# Fitting a nanobody to the WH1 domain of WASL

Our target was the WH1 domain of the human actin nucleation-promoting factor WASL: LGKKCVTMSSAVVQLYAADRNCMWSKKCSGVACLVKDNPQRSYFLRIFDIKDGKLLWEQELYNNFVYNSPRGYFHTFAGDTCQVALNFANEEEAKKFRKAVTDLLGRR

Our starting binder was this nanobody: QLQLVESGGGLVQAGGSLRLSCTASGSAIAMGWFRQGPGKEREFVAYILVEGGSTYYADSVKGRFTISRDNAKNTLYLQMNSLKSEDTAVYYCAALPENVDEGLVWGKGTRVTVSS

The site lay mostly on the target's strands, including C5 to V12, V31, C33, R46 and F48. Around them were loop residues such as K4 and I50 to G53, and the helical residues E93 and K96. Numbering ran sequentially along each chain, without an antibody scheme.

All the structures and effects here were predicted by computer, and none was checked at the bench. Each mutant was built on and compared with the best design so far, which I'll call the baseline.

## The patch around target V12 and V31

The first mutant combined A28S, A30V and E98D, and was expected to help slightly. The starting nanobody could not be placed reliably on the target, so there were no old contacts to compare. Now binder V30 rested against target V31, while binder D98 formed a salt bridge with target K3 and a backbone hydrogen bond to target T7. Binder S28 found no steady partner. All three substitutions entered the baseline.

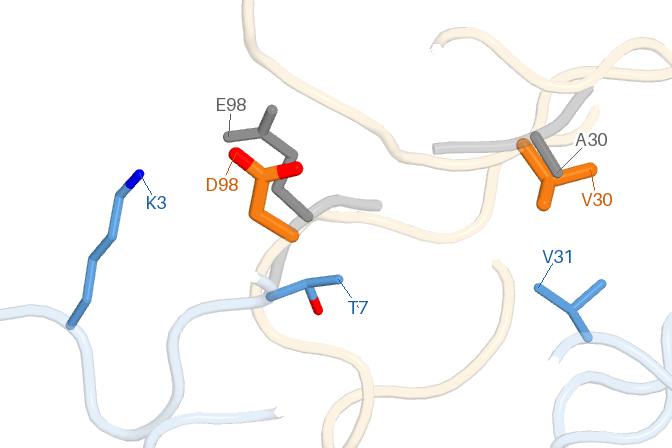
E98D and A30V beside target K3, T7 and V31, with old side chains gray, new ones orange and target residues blue. Dashes in these pictures mark polar contacts in a single prediction; the description keeps to bonds found in a majority of the models.

V30I with Y47I was predicted to leave binding about the same, and the baseline stayed. Binder V30 had touched target V31, and binder Y47 had covered target V12 and I50. The mutant's placement was uncertain, so contacts could not explain the tie.

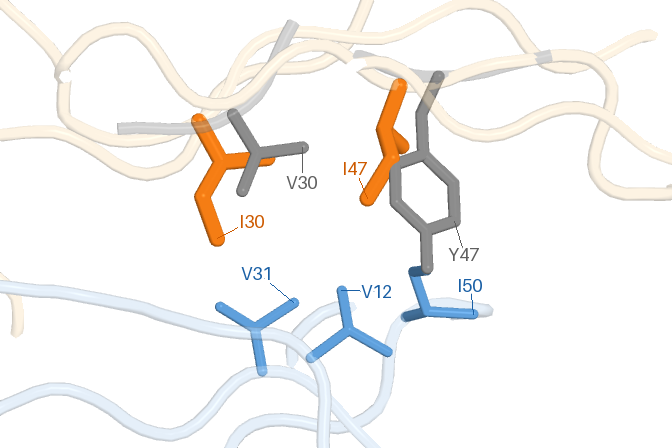
Y47I and V30I with target V12, V31 and I50.

Next came L49H and V100M, together predicted to boost binding. Binder L49 had lain against target A11, V12 and V31. Histidine kept A11 and V12, and added hydrogen bonds to target S10 and E93. At binder position 100, the longer methionine reached target C5 as well as F48. Either gain may have outweighed the loss of the salt bridge to target K3, and both substitutions were kept.

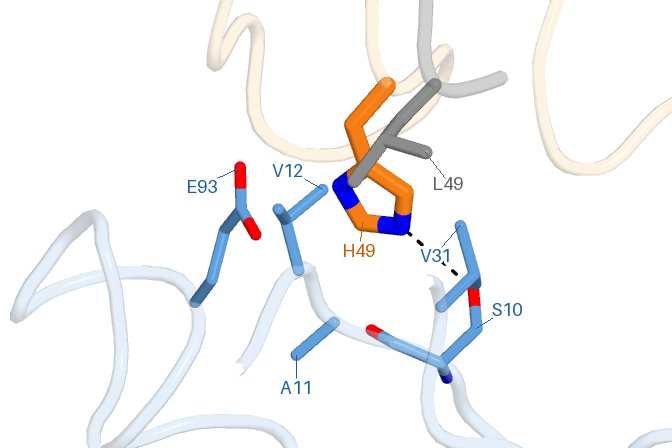
L49H among target S10, A11, V12, V31 and E93.

## Along the strand from target C5 to V12

On its own, D98Q was expected to hurt. Binder D98 had hydrogen-bonded to target T7, and glutamine extended that pairing to T7's main chain. Elsewhere, new polar contacts formed, but binder S54 left target V12 and binder L104 left target G53. The contacts gave no clear reason for the decline, and we stayed with aspartate.

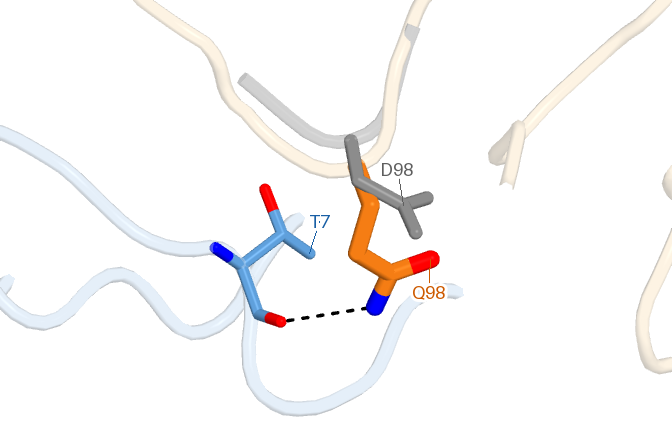
D98Q next to target T7.

A mutant carrying V30I, H49P and L104N was predicted to diminish binding sharply. In the baseline, these positions had touched target V31 and I50, the patch around S10 and E93, and the D52–G53 loop, respectively. The mutant had no reliable placement and was dropped. Proline cannot make histidine's hydrogen bonds and can distort a strand, although its share of the loss was not isolated.

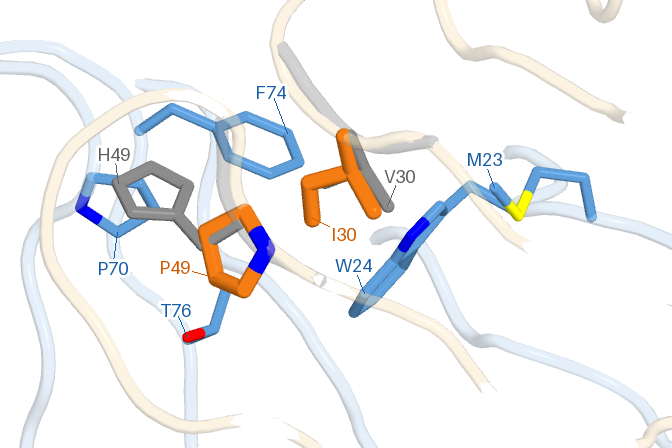
H49P and V30I, with the old binder overlaid on the new pose, near target M23, W24, P70, F74 and T76.

D98Q returned alongside N99D and D101L, and this combination was expected to help. Binder Q98 again paired with the main chain of target T7, while position 99 still only grazed the target. Position 101 traded its hold on target K4 for leucine contact with G2, and binder I29 gained target V31 and C33. All three substitutions joined the baseline. Since glutamine alone had been unfavorable, its companions presumably made the difference.

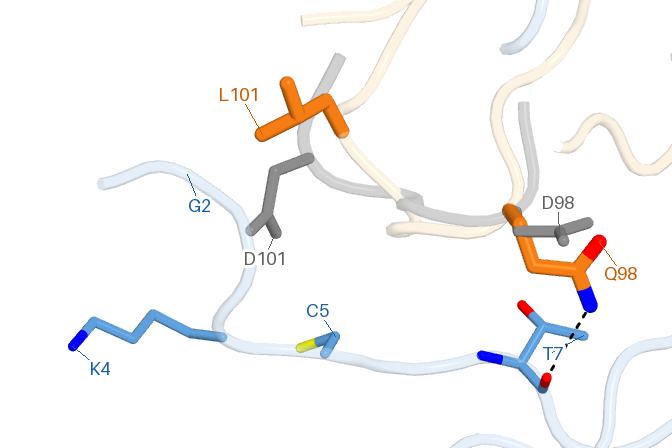
D98Q and D101L with target G2, K4, C5 and T7.

For I29V, H49L and Q98D together, the prediction was diminished binding. Shortening binder I29 lost target V31 and C33, leaving only T7. Leucine at 49 exchanged hydrogen bonds for mostly nonpolar contact, and aspartate at 98 recovered the salt bridge to target K3 but gave up the main-chain pairing with T7. Any of these could have contributed, and the baseline stood.

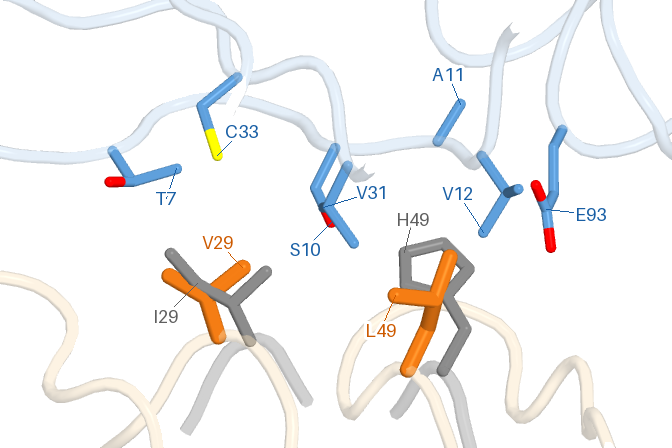
H49L and I29V with target T7, S10, V12, V31, C33 and E93.

## Target F48 and the helix at E93

G52S with M100P was predicted to boost binding. Binder G52 had merely brushed target E93, whereas serine could hydrogen-bond to it. Binder M100 had spread across target C5, V6, T7, C33, V35 and F48. Proline kept only F48, but binder D99 now engaged target C5, and binder L101 reached F48. Perhaps proline stiffened the loop in a useful shape, though serine may equally have supplied the benefit. Both were carried forward.

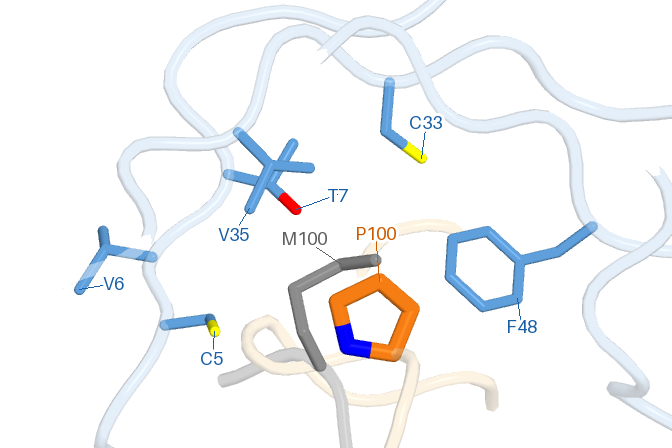
M100P against target C5, V6, T7, C33, V35 and F48.

The single substitution H49Y was expected to hurt badly. Histidine had hydrogen-bonded to target S10 and touched V12 and E93, while tyrosine lay on A11, V12 and V31. Farther off, binder I29 lost target C33 and binder F44 lost target K51. The larger ring may have shifted the nanobody's seating, and it was not kept.

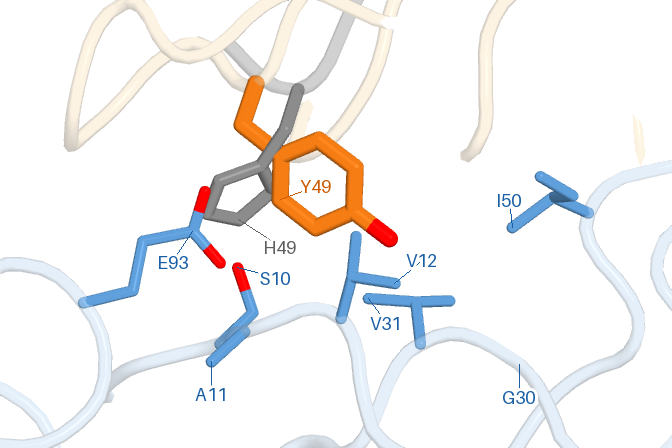
H49Y with target S10, A11, V12, V31, I50 and E93.

Combining V30A, P100F and L101D was predicted to diminish binding greatly. Alanine at binder position 30 no longer reached target V31, and phenylalanine at 100 touched F48 just as proline had. Aspartate at 101 left that aromatic ring for target L1 and G2, while binder D99 let go of target C5. Lost nonpolar contact was a plausible cause, and the baseline was unchanged.

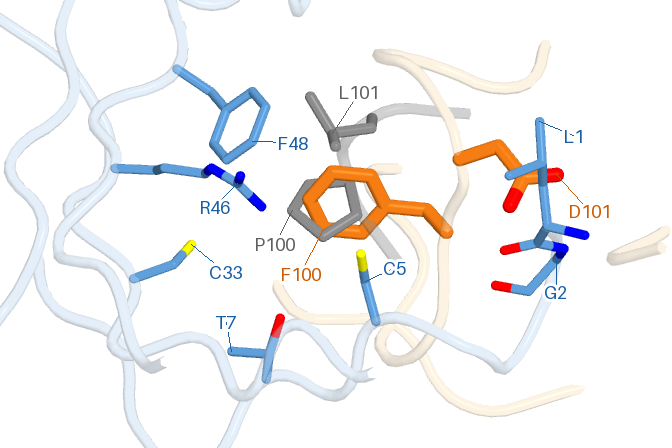
L101D and P100F near target L1, G2, C5, R46 and F48.

Y47M, S52Y and P100V, taken together, were expected to hurt considerably. Binder positions 47 and 100 kept their respective target partners, I50 and F48. Tyrosine at 52, however, gave up serine's hydrogen bond to target E93 and leaned on K96. That loss, or a looser loop without proline, might explain the result. None of the three was retained.

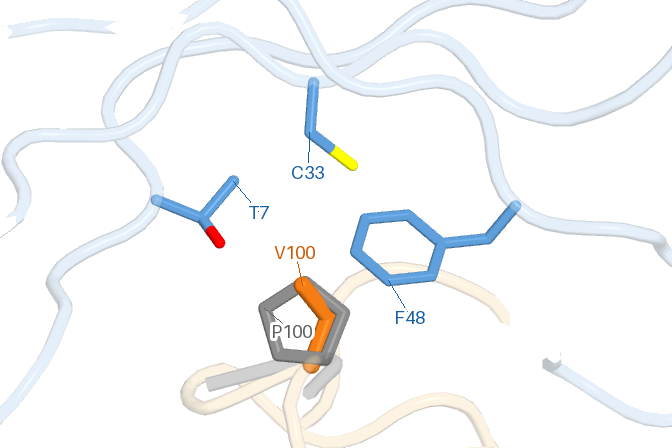
P100V beside target T7, C33 and F48.

## From the target's N-terminus to V12

The pair Q98S and E102W was predicted to diminish binding. Serine preserved glutamine's backbone hydrogen bonds to target T7. Binder E102 had lacked a steady partner, and tryptophan found target L1. These contacts did not account for the decline, and the mutant was set aside.

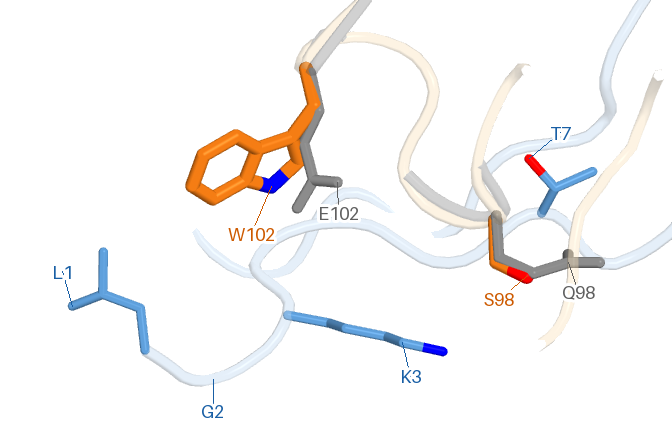
Q98S and E102W with target L1, G2, K3 and T7.

Then H49L was tried alone, and it was expected to help. Leucine gave up histidine's contacts with target S10 and E93, settling on the nonpolar A11 and V12. Binder Y47 also gained target V12, and binder E51 hydrogen-bonded to target S9. This became the baseline. Earlier comparisons of leucine and histidine had included other substitutions, which may have masked leucine's value. Alternatively, binder S52 may have made histidine's link to target E93 dispensable.

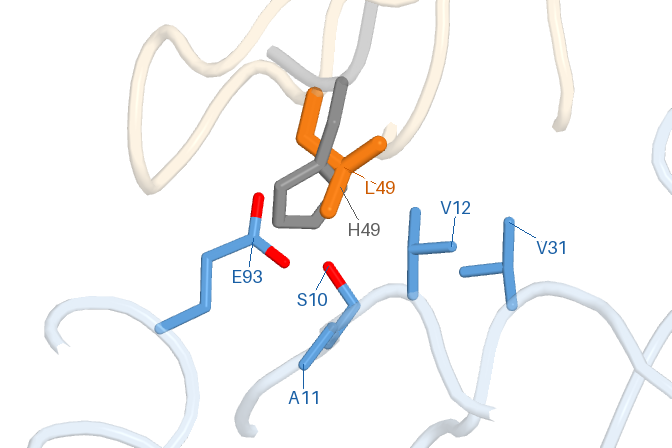
H49L among target S10, A11, V12, V31 and E93.

## Around target R46 and the I50–G53 loop

With L101D, E102A and L104H, binding was predicted to diminish steeply. Binder L101 had rested on target R46 and F48. Aspartate formed a salt bridge with R46, but also sat near the like charge of target D37. Alanine removed a salt bridge that binder E102 had by now made with target K4. Histidine at 104 kept target D52 and G53 and added a hydrogen bond to the I50 backbone. The charge changes may have outweighed that gain, and the baseline held.

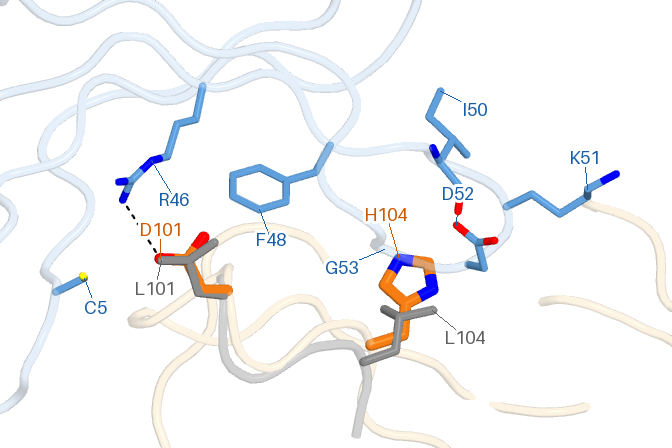
L104H and L101D with target R46, F48, I50, D52 and G53.

S54T, Q98D and L101D made a mutant that was expected to hurt severely. Threonine kept serine's hydrogen bond to target E93 and added N90. Binder D98 kept the pairing with target T7 and bridged to K3. Binder D101 again bridged to target R46 close to D37, this time losing F48, and binder E102 lost target K4. New salt bridges apparently could not compensate, and the mutant was discarded.

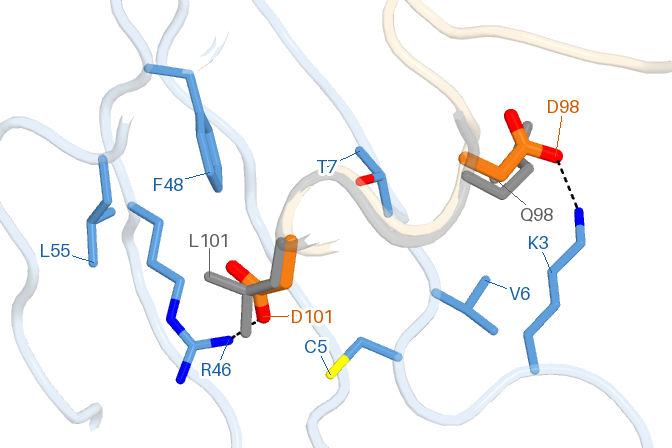
Q98D and L101D with target K3, T7, R46 and F48.

## The whole interface

The best design overall was the baseline left by the lone H49L substitution: QLQLVESGGGLVQAGGSLRLSCTASGSSIVMGWFRQGPGKEREFVAYILVESGSTYYADSVKGRFTISRDNAKNTLYLQMNSLKSEDTAVYYCAALPQDPLEGLVWGKGTRVTVSS

It differed from the start by A28S, A30V, G52S, E98Q, N99D, V100P and D101L, with position 49 back at its original leucine. It was predicted to bind far better than the starting nanobody, and its interface was modelled with confidence.

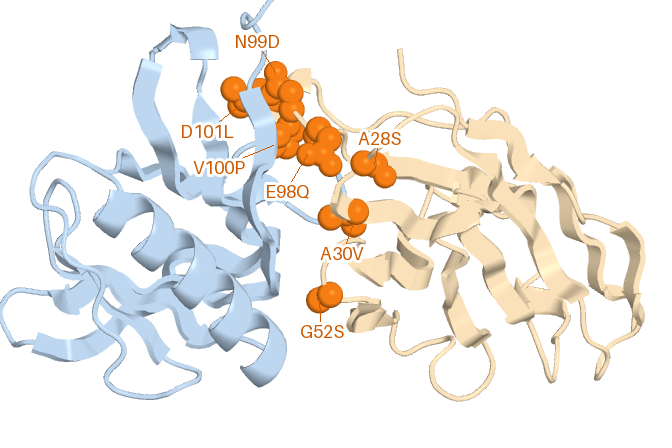
The final complex, with the target pale blue, the binder pale orange and side chains that differ from the start as orange spheres.

So what did this target want? The predictions favored nonpolar cover for its strands: binder I29 on target T7, V30 on V31, Y47 on V12 and I50, and L49 on A11 and V12. Beside that patch they favored hydrogen bonds, from binder E51 to target S9 and S10, and from the hydroxyl-bearing binder S52, S54 and Y56 to target E93.

In the binder's long loop, they favored Q98 pairing its backbone with target T7, D99 against C5, and nonpolar P100 and L101 over F48. The acidic binder E102 met target K4, and binder L104 rested on target D52 and G53.

The clearest thing to avoid was tyrosine at binder position 49. Mutants with proline there, alanine at 30, tyrosine at 52 or aspartate in place of L101 also fared poorly in the predictions, though each carried other substitutions that could share the blame.